# Shaping a minibinder to a DUF4304 domain

A phenylalanine, with a histidine beside it on the same helix, marks this site on a DUF4304 domain-containing protein from Bacillaceae. A 65-residue minibinder meets the site with its strands, a loop and a helix. Every structure and outcome here is computed, and none rests on a binding measurement.

Target sequence: MLLKGVFMDIKEFKKFVDEVLLANGMKKRRSNYYFDNEDIISVLGLQKTSYTNGYYLNLSYVIKDLNTKEISNYTNGNIRLSFKFKYNRKLTDLIEIHNVEKELLIEQFDKNINKYILSIKSISDLQKLLKKEPELLFHTTLETKKFLDID

Starting binder: MITMFIDRGKKGGKPYASVEVFYYSKKGYLKFVVIVPIEKDDTMEEIGKKALKKAKEIIKIFESL

Co-folded model of the target and the binder:
Amino acid sequence: MLLKGVFMDIKEFKKFVDEVLLANGMKKRRSNYYFDNEDIISVLGLQKTSYTNGYYLNLSYVIKDLNTKEISNYTNGNIRLSFKFKYNRKLTDLIEIHNVEKELLIEQFDKNINKYILSIKSISDLQKLLKKEPELLFHTTLETKKFLDID
Amino acid sequence: MITMFIDRGKKGGKPYASVEVFYYSKKGYLKFVVIVPIEKDDTMEEIGKKALKKAKEIIKIFESL
């Protein structure tokens, strides 16, 4: 369905994010969204910018075998990243809600959810991701690198 | 070996990232924070590149001691 020319306000955007993430099998707890799998818990949080009606989608992976305590939010994970959005041939982490059509957000959320959440269930999936995107190693703890046998 | 945890916020009313840097080497362990400006549309990777550039200067001094 084409939603050309449809833009969301802040309340609509937050509702959109909530609905899309829950529809993809994530569970909300307080202000974060969780995708719980056998080996990996993906934790996603929405962060508002200081200056605009802009938002980041921050994700971390929690490796169950490394973490005996419950992770309360996206800032405590073993590997950290943000969703990437492509607007006008430019890649960014930032969603400026007044500058992006809803249809494009639907498409971009689908791509990020499939690539970084639904496809990442096991330790092997995580190892393959880090091999394809080695820049993520700069955002991976030393303990995690040792656990995944990466150096 | 280097790990960076990026916290996007502000400094003096302007968008800045506070980047916590963890550095592990044979010489020892170093933990410090670098502050870098956030340009419009900067990804976490672009912020990381700015932070790494500053971090490498500090690390170079540490290794020379």
């Amino acid at each position: 369905m084409l939603l050309k020319g449809v833009f969301m306000d802040i309340k609509e955007f937050k509702k959109f994010v909530d609905e899309v993430l829950l529809a993809n099998g994530m569970k909300k707890r307080r202000s974060n969204y969780y995708f719980d799998n056998e080996d990996i818990i993906s934790v996603l949080g929405l962060q508002k910018t200081s200056y605009t009606n802009g938002y980041y989608l921050n994700l971390s992976y929690v490796i169950k075998d490394l973490n005996t305590k419950e992770i309360s939010n996206y800032t405590n994970g073993n590997i950290r990243l943000s969703f990437k959005f492509k607007y006008n041939r430019k890649l960014t982490d930032l969603i400026e809600i007044h500058n992006v059509e809803k249809e494009l957000l639907i498409e971009q959320f689908d791509k990020n959810i499939n690539k970084y959440i639904l496809s990442i269930k096991s330790i092997s999936d995580l190892q393959k991701l880090l091999k394809k995107e080695p820049e993520l190693l700069f955002h991976t703890t030393l303990e995690t690198k040792k656990f995944l046998d990466i150096d | 070996m280097i790990t960076m945890f990026i916290d996007r916020g502000k400094k003096g009313g302007k968008p800045y990232a506070s980047v916590e840097v963890f550095y592990y080497s044979k010489k020892g362990y170093l933990k410090f924070v670098v502050i870098v400006p956030i340009e419009k549309d900067d990804t976490m990777e672009e912020i990381g590149k700015k932070a790494l550039k500053k971090a490498k200067e500090i690390i170079k001094i540490f290794e020379s001691l």

Each variant is made from the current lead, at first the starting binder, and is compared with it.

## The first strand and the loop

What happens with isoleucine in place of the binder's Met1, which packs on target Leu142 and Lys145, and aspartate in place of Lys40, which forms a salt bridge with target Glu96?

Predicted binding is about the same, so the lead stands. Ile1 touches only Leu142, while Asp40 gives up the salt bridge for packing on target Tyr51 and a backbone hydrogen bond to target Tyr56. Gains and losses may cancel.

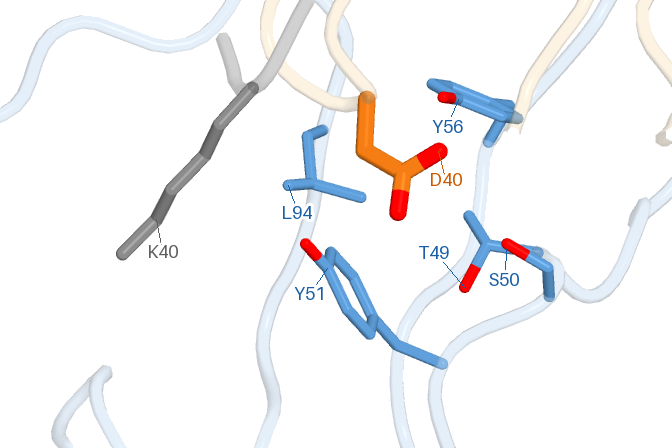
Aspartate in place of Lys40 near target Tyr51, Tyr56 and Leu94, with the old binder laid onto the new pose, the old side chain gray, the new one orange and target residues blue. These views use one predicted model apiece and draw its polar contacts as dashes; only those that persist from model to model count as bonds in the text.

The binder's Met4 packs on target Phe138 and hydrogen-bonds through its backbone to Phe138 and His139, while Phe5 lies against target Arg80 and Thr141. What about arginine in place of Met4 and tyrosine in place of Phe5?

The pair is predicted to diminish binding and is dropped. Tyr5 contacts Arg80 and His139, and Arg4 reaches the backbone of target Thr75, but position 4 loses its hold on Phe138. Arg4 also brings positive charge close to Arg80, a plausible source of the cost.

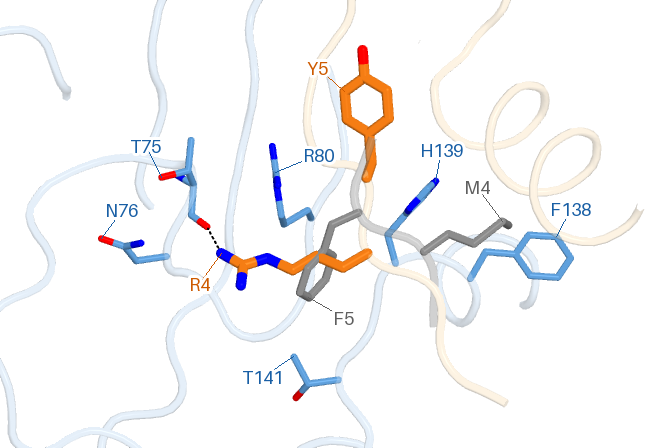
Arginine in place of Met4 and tyrosine in place of Phe5, with target Thr75, Arg80, Phe138 and His139.

The binder's Arg8 forms a salt bridge with target Asp93, packs on Tyr56 and hydrogen-bonds to Gln47, Asn58 and Ser82. Its Glu45 pairs with target Lys84 but sits near the acidic Asp93 and Glu135. How does alanine in place of Arg8 fare alongside histidine in place of Glu45?

This variant is expected to be a far weaker binder, and it cannot be placed reliably on the target. Both salt-bridging side chains are gone, so either change could be responsible.

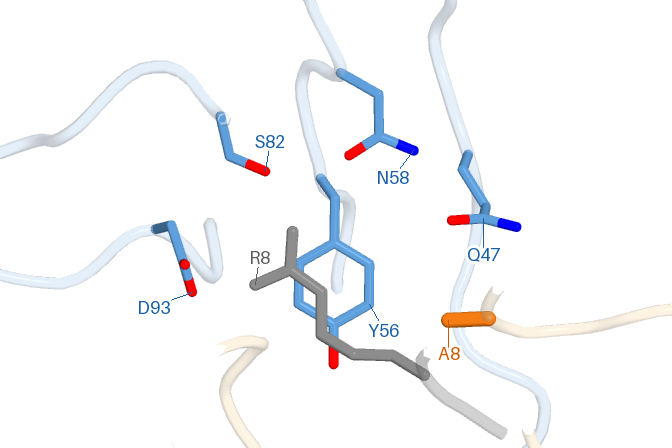
Alanine in place of Arg8, with target Gln47, Tyr56, Asn58, Ser82 and Asp93.

## The helix and the first strand

What follows from tryptophan in place of that same Glu45, with glutamate in place of the binder's Asp42, which only grazes target Asp93?

Binding is predicted to change little, and neither change is kept. Glu42 finds no lasting partner, and Trp45 packs on target Glu135 and Phe138. New packing and relief from nearby negative charges may offset the lost Lys84 salt bridge.

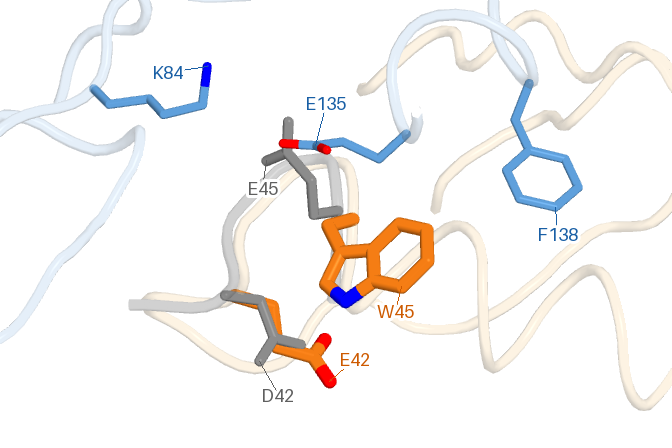
Tryptophan in place of Glu45 and glutamate in place of Asp42, with target Lys84, Glu135 and Phe138.

What of tryptophan in place of the binder's Phe5, against target Arg80 and Thr141, plus leucine in place of Arg8, the partner of target Asp93?

The variant is predicted to bind more weakly and is set aside. The binder shifts, with Trp5 spreading onto target Gly77 and His139 and Leu8 resting on target Gln47 and Tyr56. Leucine can pack but cannot supply arginine's charge or side-chain hydrogen bonds, though the bulkier ring may share the blame.

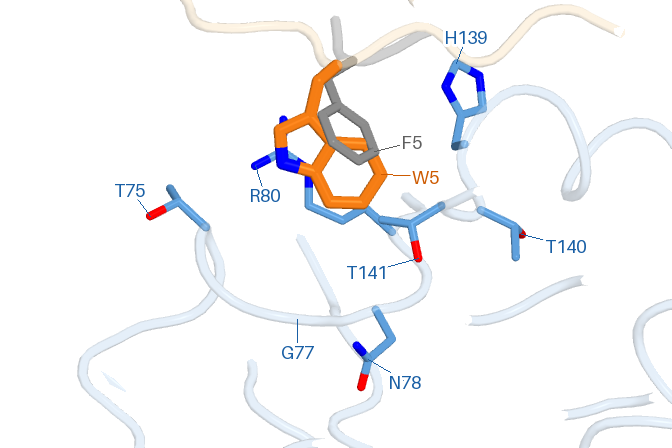
Tryptophan in place of Phe5, with target Gly77, Arg80, His139 and Thr141.

How does the binder respond to tyrosine in place of Phe5, again at target Arg80 and Thr141, and tryptophan in place of Gly13, which brushes target Tyr51?

No real difference in binding is expected, so the lead remains. Tyr5 still packs on Arg80, as an aromatic ring readily does against arginine. Trp13 makes no steady contact, so its bulk probably goes unused.

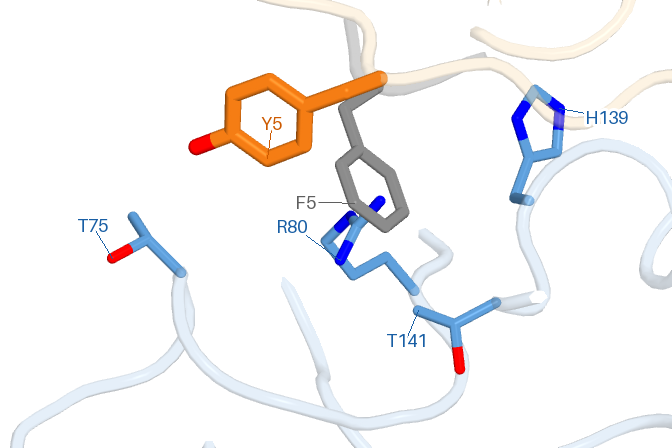
Tyrosine in place of Phe5, with target Thr75, Arg80, His139 and Thr141.

The binder's Asp41 forms a salt bridge with target Lys90 and a backbone hydrogen bond to Thr92, whereas its Gly48 has no steady partner. What comes of glutamate in place of Asp41 and serine in place of Gly48?

Together they are predicted to boost binding, and the variant becomes the current lead. Ser48 hydrogen-bonds to target His139, and the binder's Lys40 gains contacts with target Tyr56 and Leu94. Glu41 keeps the Thr92 bond but loses Lys90 and nears the like charge of Glu96. The serine hydroxyl is an appealing explanation, although the two changes are never separated.

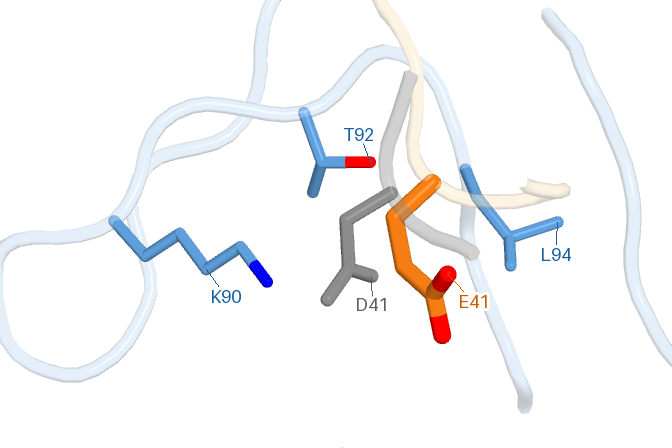
Glutamate in place of Asp41, with target Lys90, Thr92 and Leu94.

The binder's Phe5 now touches target Arg80, His139 and Thr141, and its Tyr24 packs on target Leu142. What is the effect of glutamine in place of Phe5 and threonine in place of Tyr24?

The variant is expected to bind about as well as the lead and is not adopted. Gln5 hardly reaches Arg80, but Thr24 still meets Leu142, and the binder's Thr3 adds contacts with target Phe138 and Leu142. Neither ring appears essential.

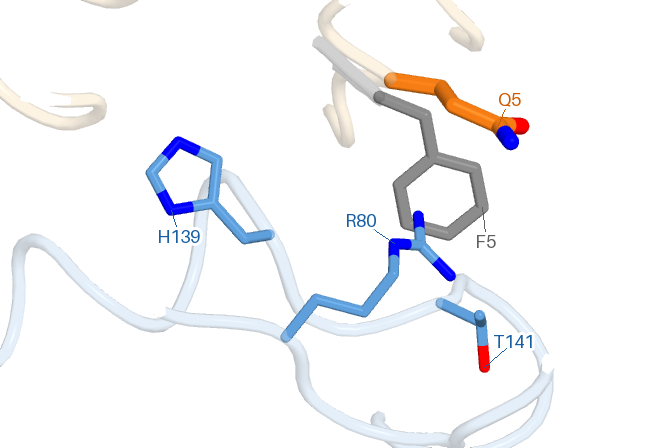
Glutamine in place of Phe5, with target Arg80, His139 and Thr141.

## The N-terminus and the start of the helix

What about serine in place of the binder's Met1, on target Leu142 and Lys145, together with tyrosine in place of Phe5, on target Arg80, His139 and Thr141?

This variant is expected to be a stronger binder and takes over as the current lead. Ser1 hydrogen-bonds to Lys145, and Tyr5 packs on Arg80. A small polar group may suit the lysine better than methionine does, but Met4 and Arg8 of the binder lose contacts, so the gain is only partly explained.

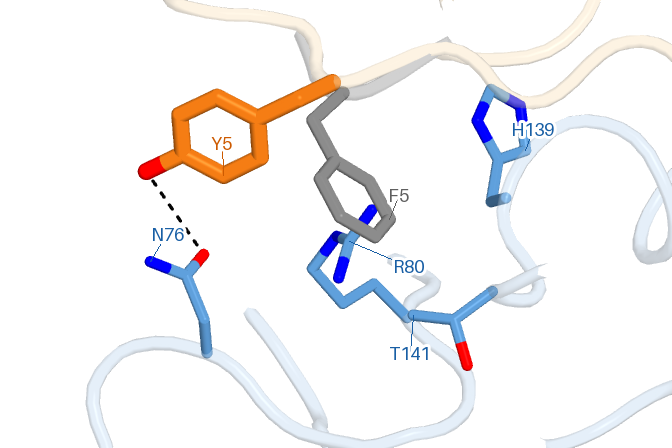
Tyrosine in place of Phe5, with target Arg80, His139 and Thr141.

The binder's Met44 packs on target Leu81, Ser82 and His139, with a backbone hydrogen bond to Asp93. How does leucine in place of Met44 do with alanine in place of Gly13, at the edge of target Tyr51?

Weaker binding is predicted, and both changes are discarded. Ala13 makes no lasting contact, while Leu44 keeps Leu81 and Asp93 but loses Ser82 and His139. The binder's Lys40 also lets go of target Tyr56 and Leu94. Branched leucine may reach less well than methionine, or alanine may disturb its loop.

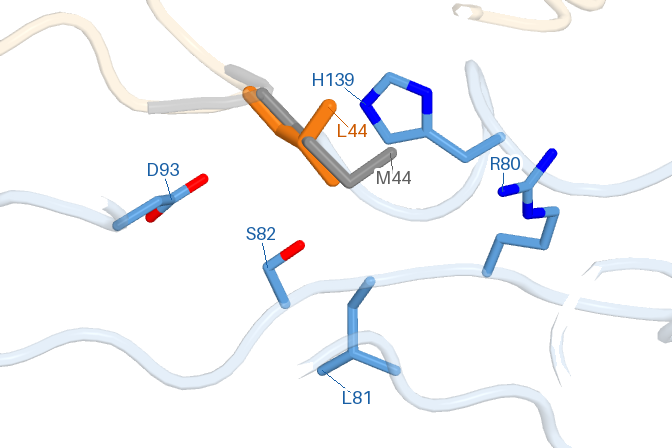
Leucine in place of Met44, with target Leu81, Ser82, Asp93 and His139.

What results from asparagine in place of the binder's Ser1, bonded to target Lys145, and glutamine in place of Arg8, which holds target Tyr56 and Asp93?

The variant is predicted to bind much more weakly, leaving the lead intact. Asn1 preserves the Lys145 bond, but the binder moves, and Gln8 only hydrogen-bonds to target Gln47. The missing positive charge opposite Asp93 is the likelier cause.

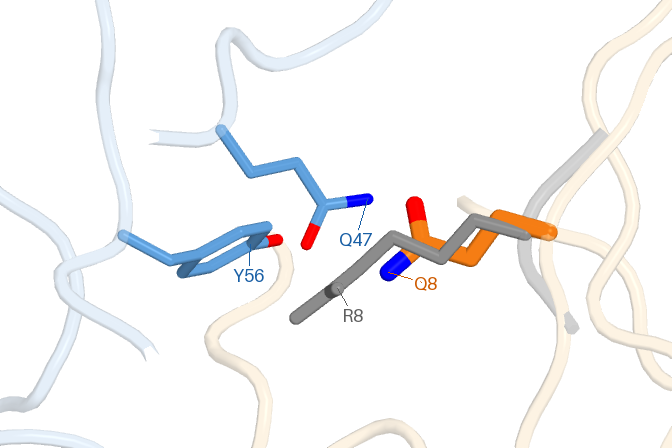
Glutamine in place of Arg8 near target Gln47 and Tyr56, with the old binder laid onto the new pose.

And if asparagine in place of Ser1, at target Lys145, comes with leucine in place of Met44, at target Leu81, Ser82 and His139?

Predicted binding stays roughly level, and the lead is retained. Asn1 keeps its bond and touches target Leu142, while Leu44 holds both Leu81 and Ser82. This strengthens the case against Gln8 in the previous variant and suggests that leucine can be tolerated at position 44.

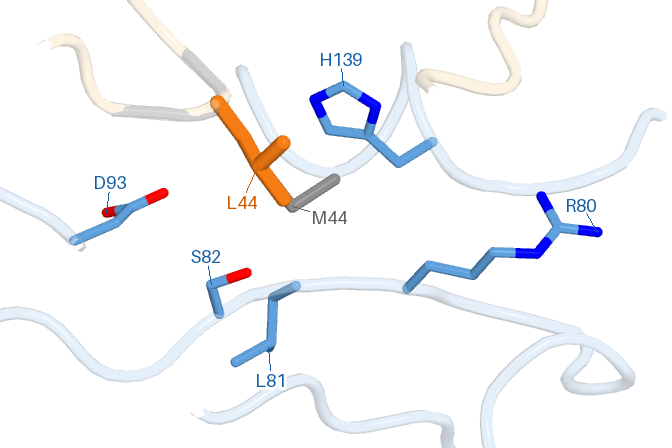
Leucine in place of Met44, with target Arg80, Leu81, Ser82 and His139.

## The loop and the sheet

The binder's Met4 now holds target Phe138 only backbone to backbone, and its Lys40 contacts target Tyr56, Leu94 and Glu96. What do leucine in place of Met4 and proline in place of Lys40 bring?

They are predicted to boost binding, and both enter the current lead. Leu4 keeps the backbone bond, adds another to target Arg80 and packs on Phe138 and His139. Pro40 retains the Tyr56 bond and lies against target Tyr51. Nonpolar packing on these rings, perhaps with a stiffer loop, seems to outweigh the lost Glu96 salt bridge.

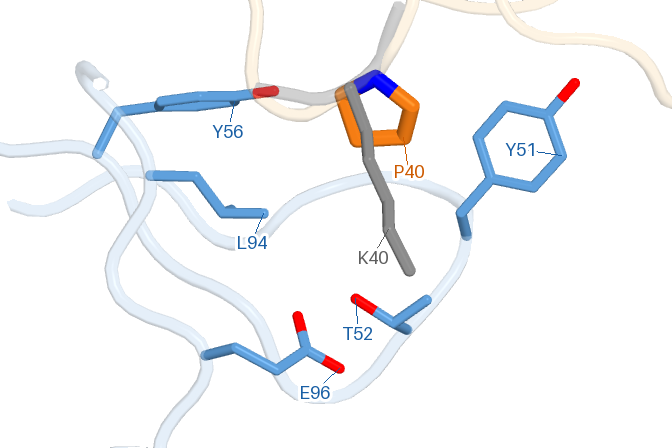
Proline in place of Lys40, with target Tyr51, Tyr56, Leu94 and Glu96.

What happens with alanine in place of the binder's Arg8, at target Tyr56 and Asp93, and valine in place of Leu52, which packs on target Phe138?

A much weaker binder is expected, with no dependable bound arrangement, so the lead holds. Shorter valine may loosen the Phe138 contact, but the recurring loss of arginine is the stronger suspect.

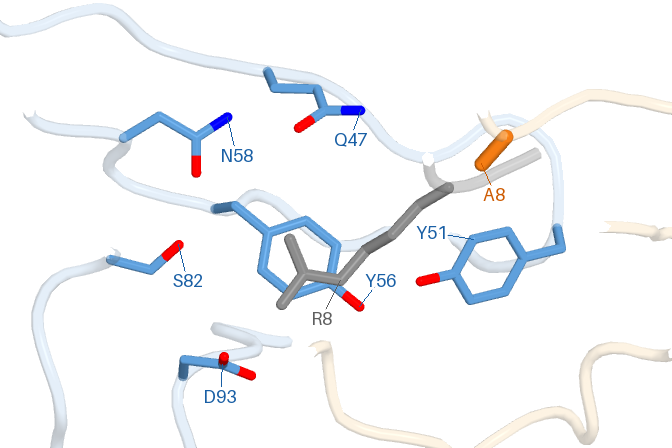
Alanine in place of Arg8, with target Tyr51, Tyr56, Asn58 and Asp93.

How about leucine in place of the binder's Tyr24, on target Leu142, and asparagine in place of Asp42, which skims target Asp93?

The variant is predicted to bind more tightly and becomes the current lead. Leu24 stays on Leu142, now joined by the binder's Phe22 and Tyr29, while Asn42 still only skims Asp93. Leucine may let its neighbours close in, and asparagine removes a negative charge near an acid; either could help.

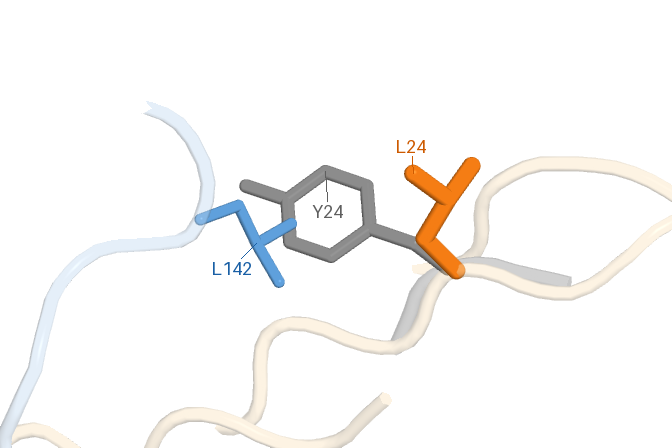
Leucine in place of Tyr24, with target Leu142.

What follows from asparagine in place of the binder's Arg8, still on target Tyr56 and Asp93, and methionine in place of Gly13, beside target Tyr51?

The pair is predicted to diminish binding sharply and is rejected. No trustworthy complex emerges. Asparagine is probably too short, and lacks the charge, to stand in for arginine, though Met13 may contribute.

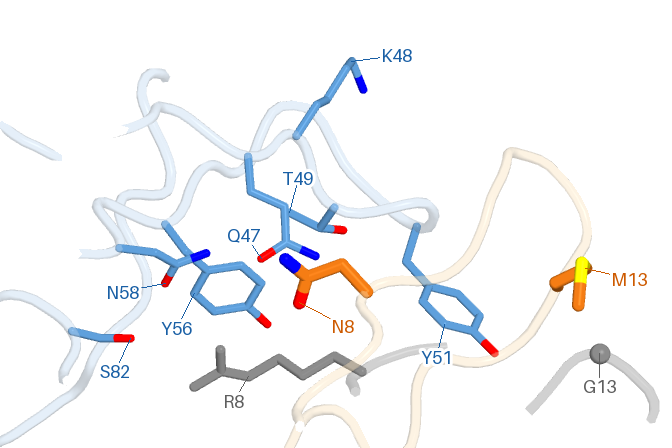
Asparagine in place of Arg8 and methionine in place of Gly13 near target Gln47, Tyr51 and Tyr56, with the variant laid onto the earlier design's pose.

The binder's Lys10 packs on target Ser50 and Tyr51, and its Pro15 also meets Tyr51. What of arginine in place of Lys10 and tyrosine in place of Pro15?

Binding is expected to be much the same, and the lead is unchanged. Arg10 only brushes Ser50, and Tyr15 takes over the packing on Tyr51, apparently with little to gain from a larger ring.

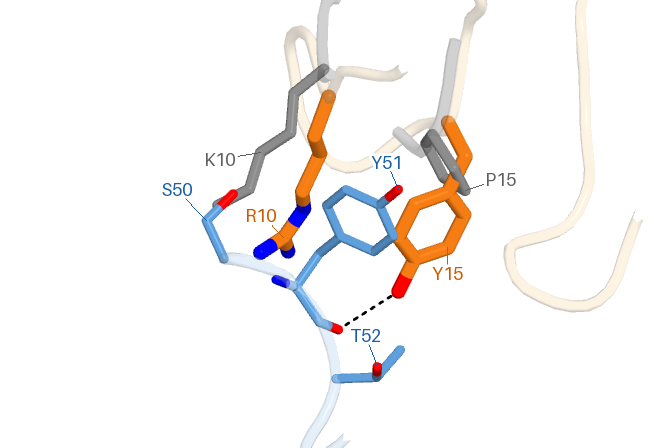
Arginine in place of Lys10 and tyrosine in place of Pro15, with target Ser50, Tyr51 and Thr52.

## The whole interface

The best design overall carries Ser1, Leu4, Tyr5, Leu24, Pro40, Glu41, Asn42 and Ser48. Its interface is modelled with confidence, and it is predicted to bind far more tightly than the starting binder.

Final binder: SITLYIDRGKKGGKPYASVEVFYLSKKGYLKFVVIVPIEPENTMEEISKKALKKAKEIIKIFESL

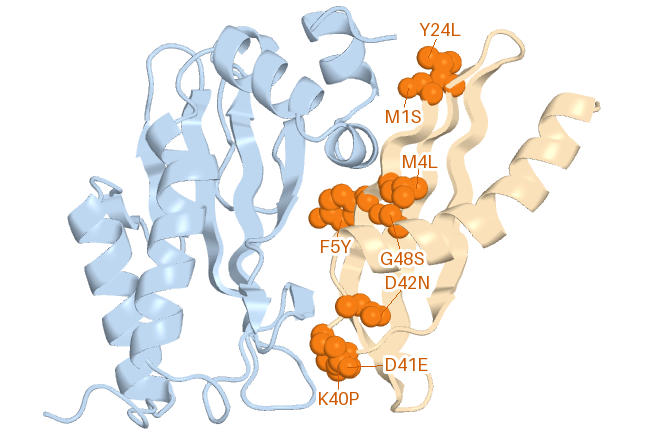
The final complex, with the target pale blue, the binder pale orange and the side chains that differ from the start as orange spheres.

What does this target want from a binder? Above all, the predictions favor arginine at binder position 8, pairing with target Asp93 and packing on Tyr56. Every variant without it is predicted to bind more weakly, although each also carries a second change.

They also favor nonpolar side chains at binder positions 2, 4 and 52 around target Phe138, with position 4 bonded to its backbone, and leucine at 24 amid Phe22 and Tyr29 against target Leu142. Small hydrogen-bonding residues at 1 and 48 suit target Lys145 and His139. In the loop and helix, proline at 40 fits by target Tyr56, neutral asparagine at 42 sits near Asp93, and methionine at 44 covers Leu81 and Ser82. Binder positions 5, 10, 15 and 45 appear more forgiving. The predictions argue against a positive charge at position 4 near target Arg80, find no benefit in bulk at 13, and most consistently disfavor a shorter, uncharged side chain at 8.